# Design review: a nanobody against a HEPN domain-containing protein

Target, a HEPN domain-containing protein: MRRDPKAEGLRWLEQAEADRKGGQLLLEGGSYHLACFIAQQVAEKALKAFLYAQGEEIVTGHSVEALCRWAAEYDLEFEALRPEVAPLDGHYLPARYPNSVPDSIPARIYNRAIAVEALRMADRVLELVRRKLREDI

Starting nanobody, numbered sequentially along the chain: QWQLVESGGGLVQAGGSLRLSCTASGFAISRLHVGWYRQTAGNEREWVAFIFTESMIFYADSVKGRFTISRDNAKNTVYLQMNSLKPEDTAVYYCAAMDVTEDDTAHWGQGTPVTVSS

Predicted structure:
């Protein structure tokens, strides 16, 4: 059953916000590669939240860069955001299930600075989407 | 304020099993992201397993296939079932959690020691 677009968008945003807190827990615990993966997931879900709120019925894909381009068709602020957060795509894990981490990523090459930056990029996406969904009130 | 208490640690032979518990008091475990971490003497804390409120689950490579994390909302508890234990699994195990609705820092338990003898 298709939901009201704004309600669907808010549901996705709520999940992105919850996942962001998981990313923080991972960061504080030293799980830097997982924090980076979650940062990409947060941004992906937040961008999907915006697109669903615009009335899109099927929003697919995992690329933050591509989702920003799609969102920019509705609001040009996403075009300005796109190059600043597109590096999150380097943290996407091409696992079949989004809650899986491939065995081939060496955890030892990730550090706190990398994870902090990834979460900062996710926060920029969250802030923009949060503002846009709030502005429709 | 809510708190986390770990239990279930102890001494076990290699190849054996233990189940660790992380019980929340003063808050519903269903509203928490929960992770298990471990620390050996002289080393940095290492993540082990993580469970999100929406069922997303992660395991460290070193424990994948041997450890299982689960949540029992009726008992307000997250479990870490540890099978096929190895001496390398010897550590103090910590539970950590974060409320998905608050902008708070993580809450940590006090730790439960696990010793795996060869």
């Amino acid at each position: 059953m298709r939901r009201d677009p704004k309600a669907e968008g808010l549901r996705w945003l709520e999940q992105a916000e919850a996942d962001r807190k998981g990313g923080q827990l991972l960061l504080e615990g030293g799980s830097y590669h997982l924090a980076c993966f979650i940062a990409q997931q947060v941004a992906e879900k937040a961008l999907k939240a915006f697109l669903y709120a615009q009335g899109e019925e099927i929003v697919t894909g995992h690329s933050v860069e591509a989702l920003c381009r799609w969102a920019a068709e509705y609001d040009l602020e996403f075009e300005a955001l796109r190059p600043e957060v597109a590096p999150l795509d380097g943290h996407y894990l091409p696992a079949r299930y989004p809650n899986s981490v491939p065995d081939s990523i060496p955890a030892r090459i990730y550090n706190r600075a990398i994870a902090v930056e990834a979460l900062r990029m996710a926060d920029r996406v969250l802030e923009l989407v949060r503002r846009k969904l709030r502005e429709d009130i | 304020q809510w708190q986390l208490v770990e239990s279930g640690g102890g001494l076990v032979q290699a190849g054996g099993s233990l189940r660790l518990s992380c019980t929340a008091s003063g808050f519903a475990i269903s509203r928490l992201h929960v992770g298990w971490y471990r620390q050996t003497a002289g080393n940095e804390r290492e993540w082990v397993a993580f469970i999100f409120t929406e069922s997303m689950i992660f395991y460290a490579d070193s424990v994948k296939g041997r450890f299982t994390i689960s949540r029992d909302n009726a008992k307000n508890t997250v479990y870490l079932q540890m099978n096929s234990l190895k001496p390398e699994d010897t550590a103090v195990y910590y539970c950590a959690a974060m409320d998905v609705t608050e902008d708070d820092t993580a809450h940590w338990g006090q730790g439960t020691p696990v010793t795996v003898s060869s």

All structures here were predicted, and every binding outcome was computed from them rather than measured.

## 1. A106P

Binder A106, in CDR3, hydrogen-bonded through its backbone to target E28. Introducing A106P left predicted affinity about unchanged, and the starting design remained the reference. Proline, which has no backbone NH, lost the bond but rested against target L25 and E28, perhaps an even trade.

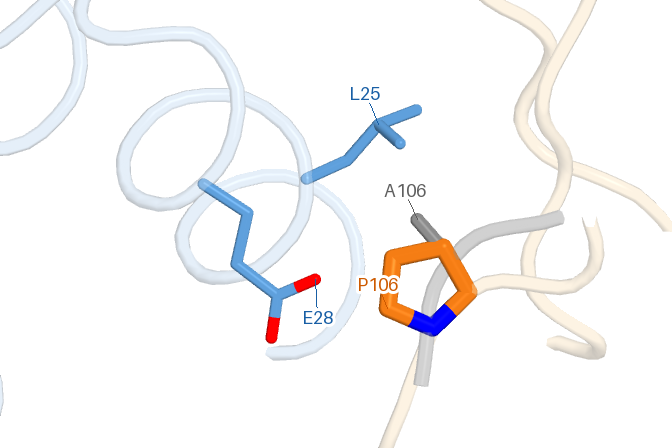
A106P beside target L25 and E28, with the old side chain gray, the new one orange and target residues blue. Each close-up shows one of several predicted models, with close polar atoms joined by dashes; the discussion ignores those that don't recur across predictions.

## 2. M98Y

Binder M98, also in CDR3, lay against K21, Q24 and L25 on a target helix. M98Y came out worse than the reference in the prediction and was dropped. The mutant could not be placed reliably on the target; a rigid aromatic ring may have been too bulky for this site.

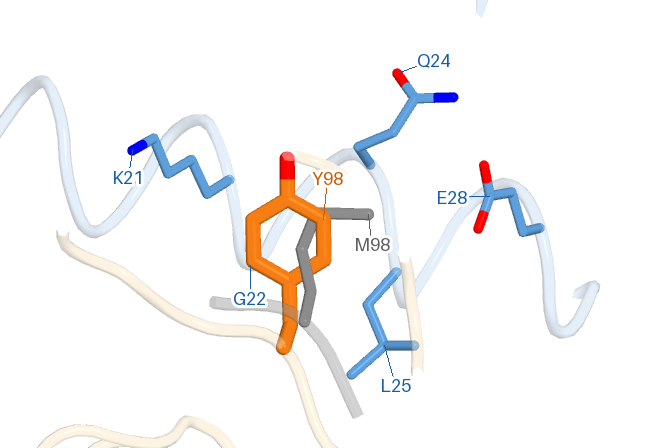
M98Y with target K21, Q24, L25 and E28.

## 3. F52H

In the binder's CDR2, F52 touched target D19, G22 and I38. Once F52H was made, the binder was expected to grip more loosely than the reference, so F52 stayed. No dependable bound model emerged. A smaller, polar ring plausibly covered the nonpolar surface around target I38 less well.

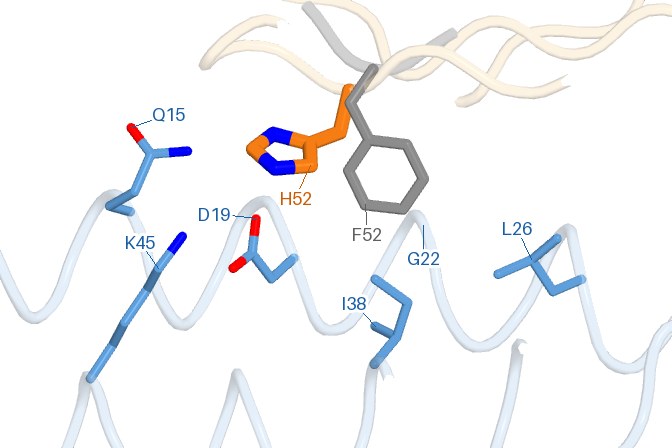
F52H with target D19, G22, L26 and I38.

## 4. V100E

Binder V100, in CDR3, sat against target A18. Set against the reference, the V100E mutant was a weaker predicted binder and was discarded. Its binding geometry was uncertain. Placing a carboxylate against alanine's methyl group probably cost more than the nearby target K21 could repay.

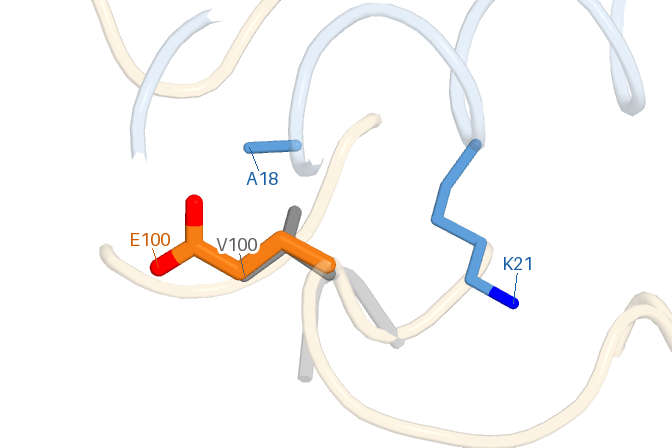
V100E with target A18 and K21.

## 5. M56R

Binder M56, in CDR2, only grazed target D19, I38 and K45. For M56R, the result was a large gain in predicted binding, and this mutant became the reference. R56 formed a salt bridge with target D19, while binder F52 lost contact with target D19 and G22, and binder W47 with target H33. The bridge apparently outweighed these losses and two like-charge pairings: R56 near target K45, and binder E54 near target D19.

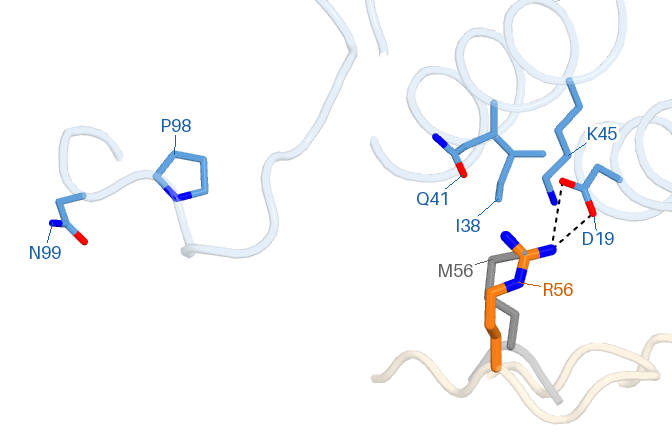
M56R with target D19, I38, Q41 and K45.

## 6. M98L

Binder M98 still spanned target K21, Q24 and L25. With M98L introduced, modelled affinity fell sharply, and the reference stood. Leucine kept only the K21 contact. Since both side chains are hydrophobic, the likely problem was shape, with leucine's forked end fitting poorly along the helix.

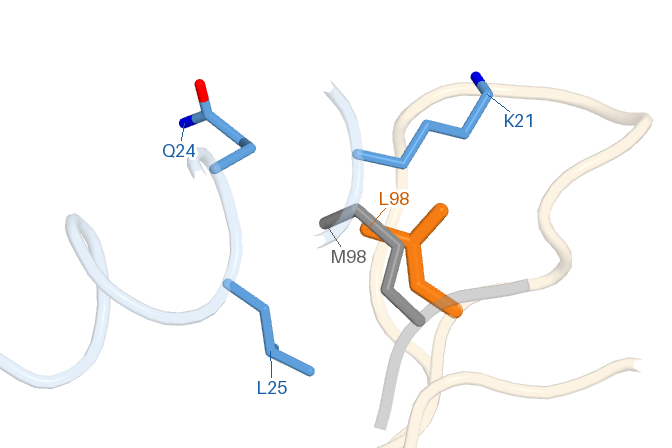
M98L with target K21, Q24 and L25.

## 7. R56N

Binder R56 paired with target D19 and lay close to target K45. Introducing R56N greatly decreased predicted affinity, so arginine was retained. The model settled on no convincing complex. Short, neutral asparagine could not form the salt bridge, which probably explained the loss.

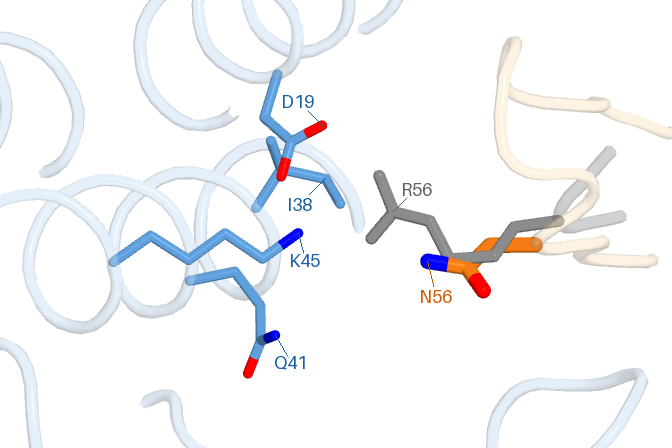
R56N with target D19, I38, Q41 and K45.

## 8. D104S

Binder D104, in CDR3, made only marginal contact with target K21. The computed comparison put D104S about level with the reference, and it was not adopted. Serine merely brushed target Q24 and E28, suggesting that this position contributed little with either side chain.

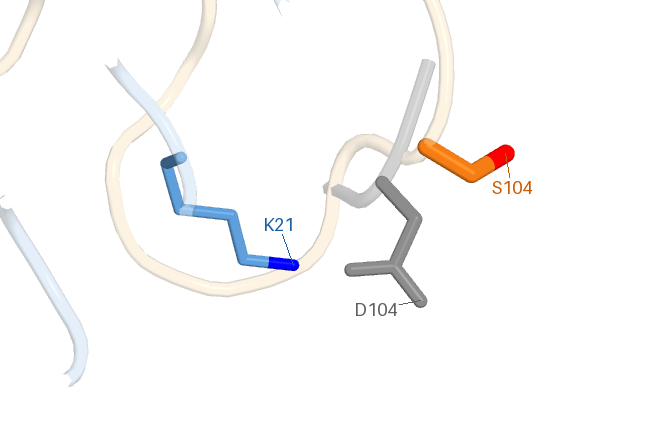
D104S with target K21.

## 9. F50L

Binder F50, in CDR2, covered target L25 and L26. Once F50L was made, the predicted grip was looser than the reference's, and the substitution was set aside. Leucine reached only L26. New contacts appeared, from binder W47 to target L26 and the G29 backbone, and from binder F52 to target D19, but they seemingly could not replace a ring broad enough for both target leucines.

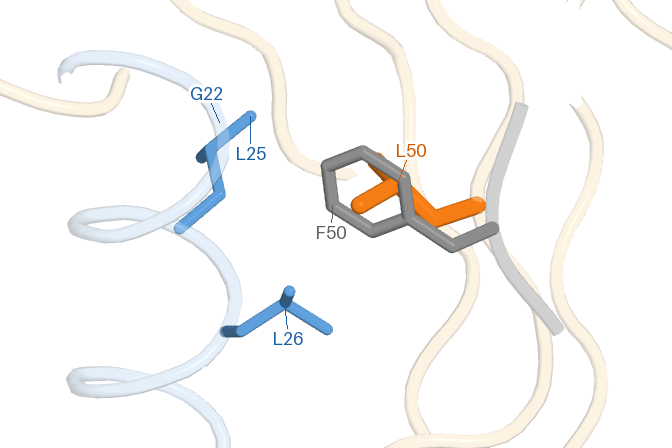
F50L with target G22, L25 and L26.

## 10. R56L

R56L put a hydrophobic residue in place of the binder arginine that bridged to target D19. Against the reference, this mutant was predicted to be a far weaker binder and was not kept. Its position on the target was unresolved. As with asparagine, the missing positive charge was the likely cause.

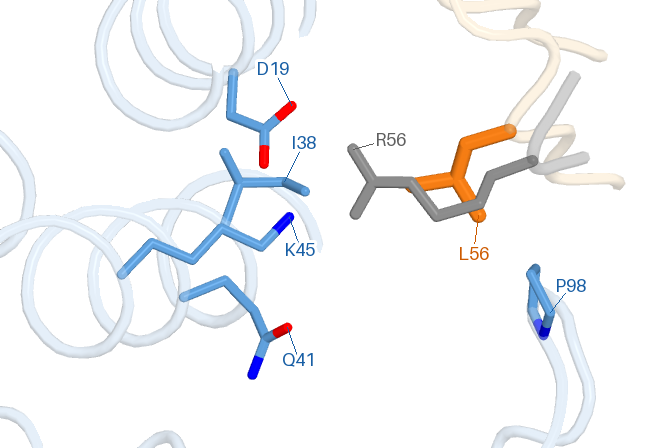
R56L with target D19, I38, Q41 and K45.

## 11. H33M

Binder H33, in CDR1, hydrogen-bonded to the backbone of target A18 and leaned on target K21 and G22. For H33M, computed binding showed a large loss relative to the reference, so histidine stayed. No trustworthy bound arrangement was found. Methionine's side chain cannot donate a hydrogen bond, so it may have removed a polar anchor that nonpolar contact could not replace.

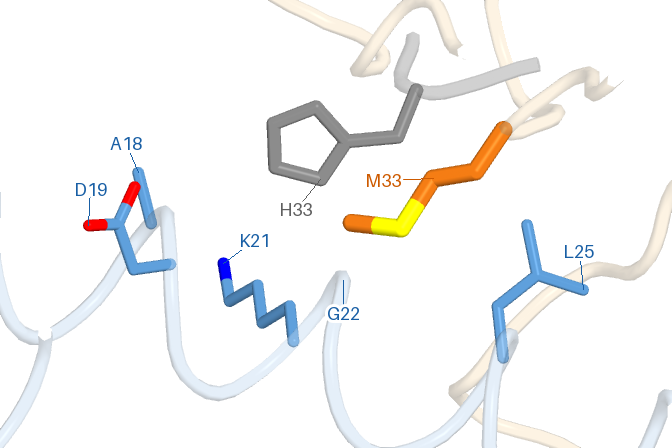
H33M with target A18, K21 and G22.

## 12. D99S

Binder D99, in CDR3, scarcely reached target K21. With D99S introduced, predicted affinity rose, and M56R/D99S became the reference. Serine's contact with K21 was just as faint, so the local contacts did not explain the gain. Elsewhere, a like-charge approach between binder D61 and target D103 disappeared, although its role was unclear.

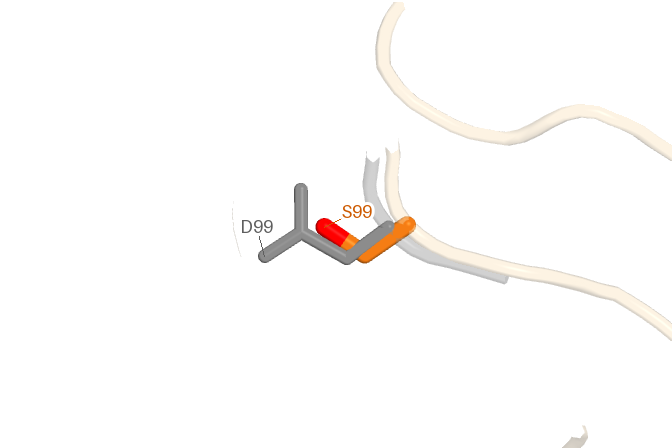
D99S, with no target residue close enough to be drawn.

## 13. M98I

M98I replaced the binder methionine lying along target K21, Q24 and L25. Introducing it increased predicted affinity, making M56R/M98I/D99S the reference. Isoleucine preserved those contacts. In the binder framework, K64 gained packing against target S100, and D61 again approached the like charge of target D103. Branching near the backbone may have let isoleucine fit where leucine did not, with less flexibility to lose than methionine.

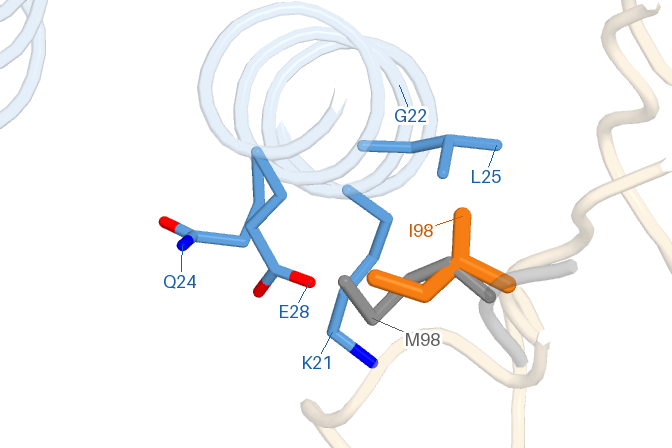
M98I with target K21, Q24, L25 and E28.

## 14. R56L

Binder R56, still paired with target D19, was changed to leucine in the updated reference. The prediction ranked R56L worse, and arginine was kept. Leucine made no stable target contact. Binder W47 and F50 picked up contacts around target S31, H33 and L34, while binder F58 and K64 lost theirs with target N99 and S100. The penalty was milder than before, but again pointed to the salt bridge.

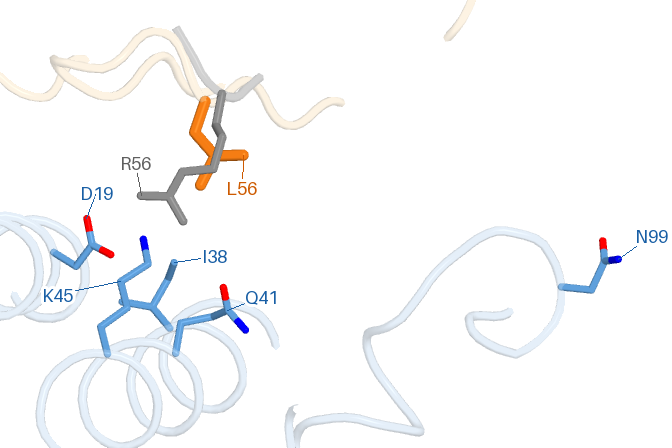
R56L with target D19, I38, K45 and N99.

## 15. V100W

Binder V100 still rested on target A18. Once V100W was made, the binder was expected to hold the target less tightly than the reference did, so valine remained. Tryptophan touched target A18 and K21, and binder H33 added packing against A18, but binder K64 lost its hydrogen bond to target S100. The large ring may have shifted how the nanobody sat.

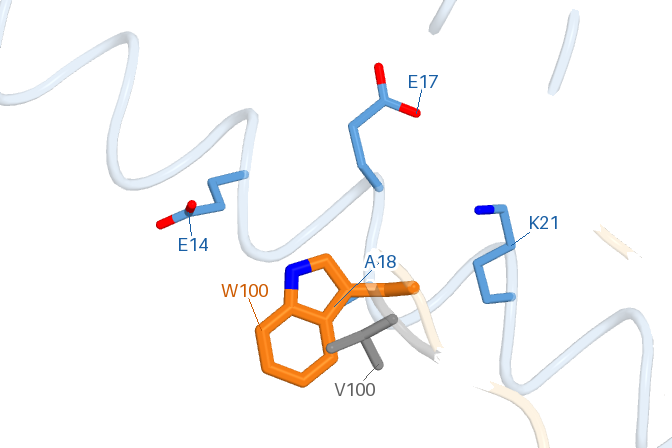
V100W with target E14, E17, A18 and K21.

## The best design and what the predictions favored

The best design was M56R/M98I/D99S, with a confidently modelled interface and far better predicted binding than the start.

Final sequence: QWQLVESGGGLVQAGGSLRLSCTASGFAISRLHVGWYRQTAGNEREWVAFIFTESRIFYADSVKGRFTISRDNAKNTVYLQMNSLKPEDTAVYYCAAISVTEDDTAHWGQGTPVTVSS

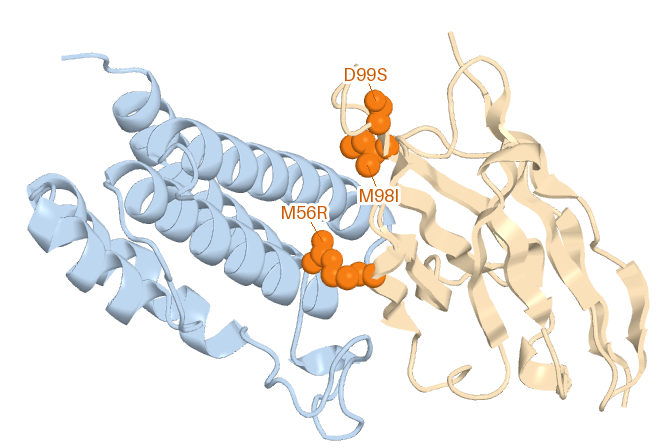
The final complex, with the target pale blue, the binder pale orange and the M56R/M98I/D99S side chains as orange spheres.

The predictions favored two polar anchors on the binder: arginine at 56, reaching target D19, and histidine at 33, bonding to the backbone of target A18. They also favored closely fitted hydrophobic side chains: F50 over target L25 and L26, F52 against target I38, I98 along target K21, Q24 and L25, and a compact V100 on target A18. Serine was preferred to aspartate at binder position 99 for no evident structural reason, while the substitutions at 104 and 106 made little difference. Binder Y37, W47, F58, D61, K64 and W108 also contacted the target but were never varied.

The changes to avoid, on these predictions, were neutral residues at binder position 56, loss of the hydrogen bond at 33, smaller or more polar replacements for the phenylalanines at 50 and 52, leucine or tyrosine at 98, and an acidic or bulky residue at 100.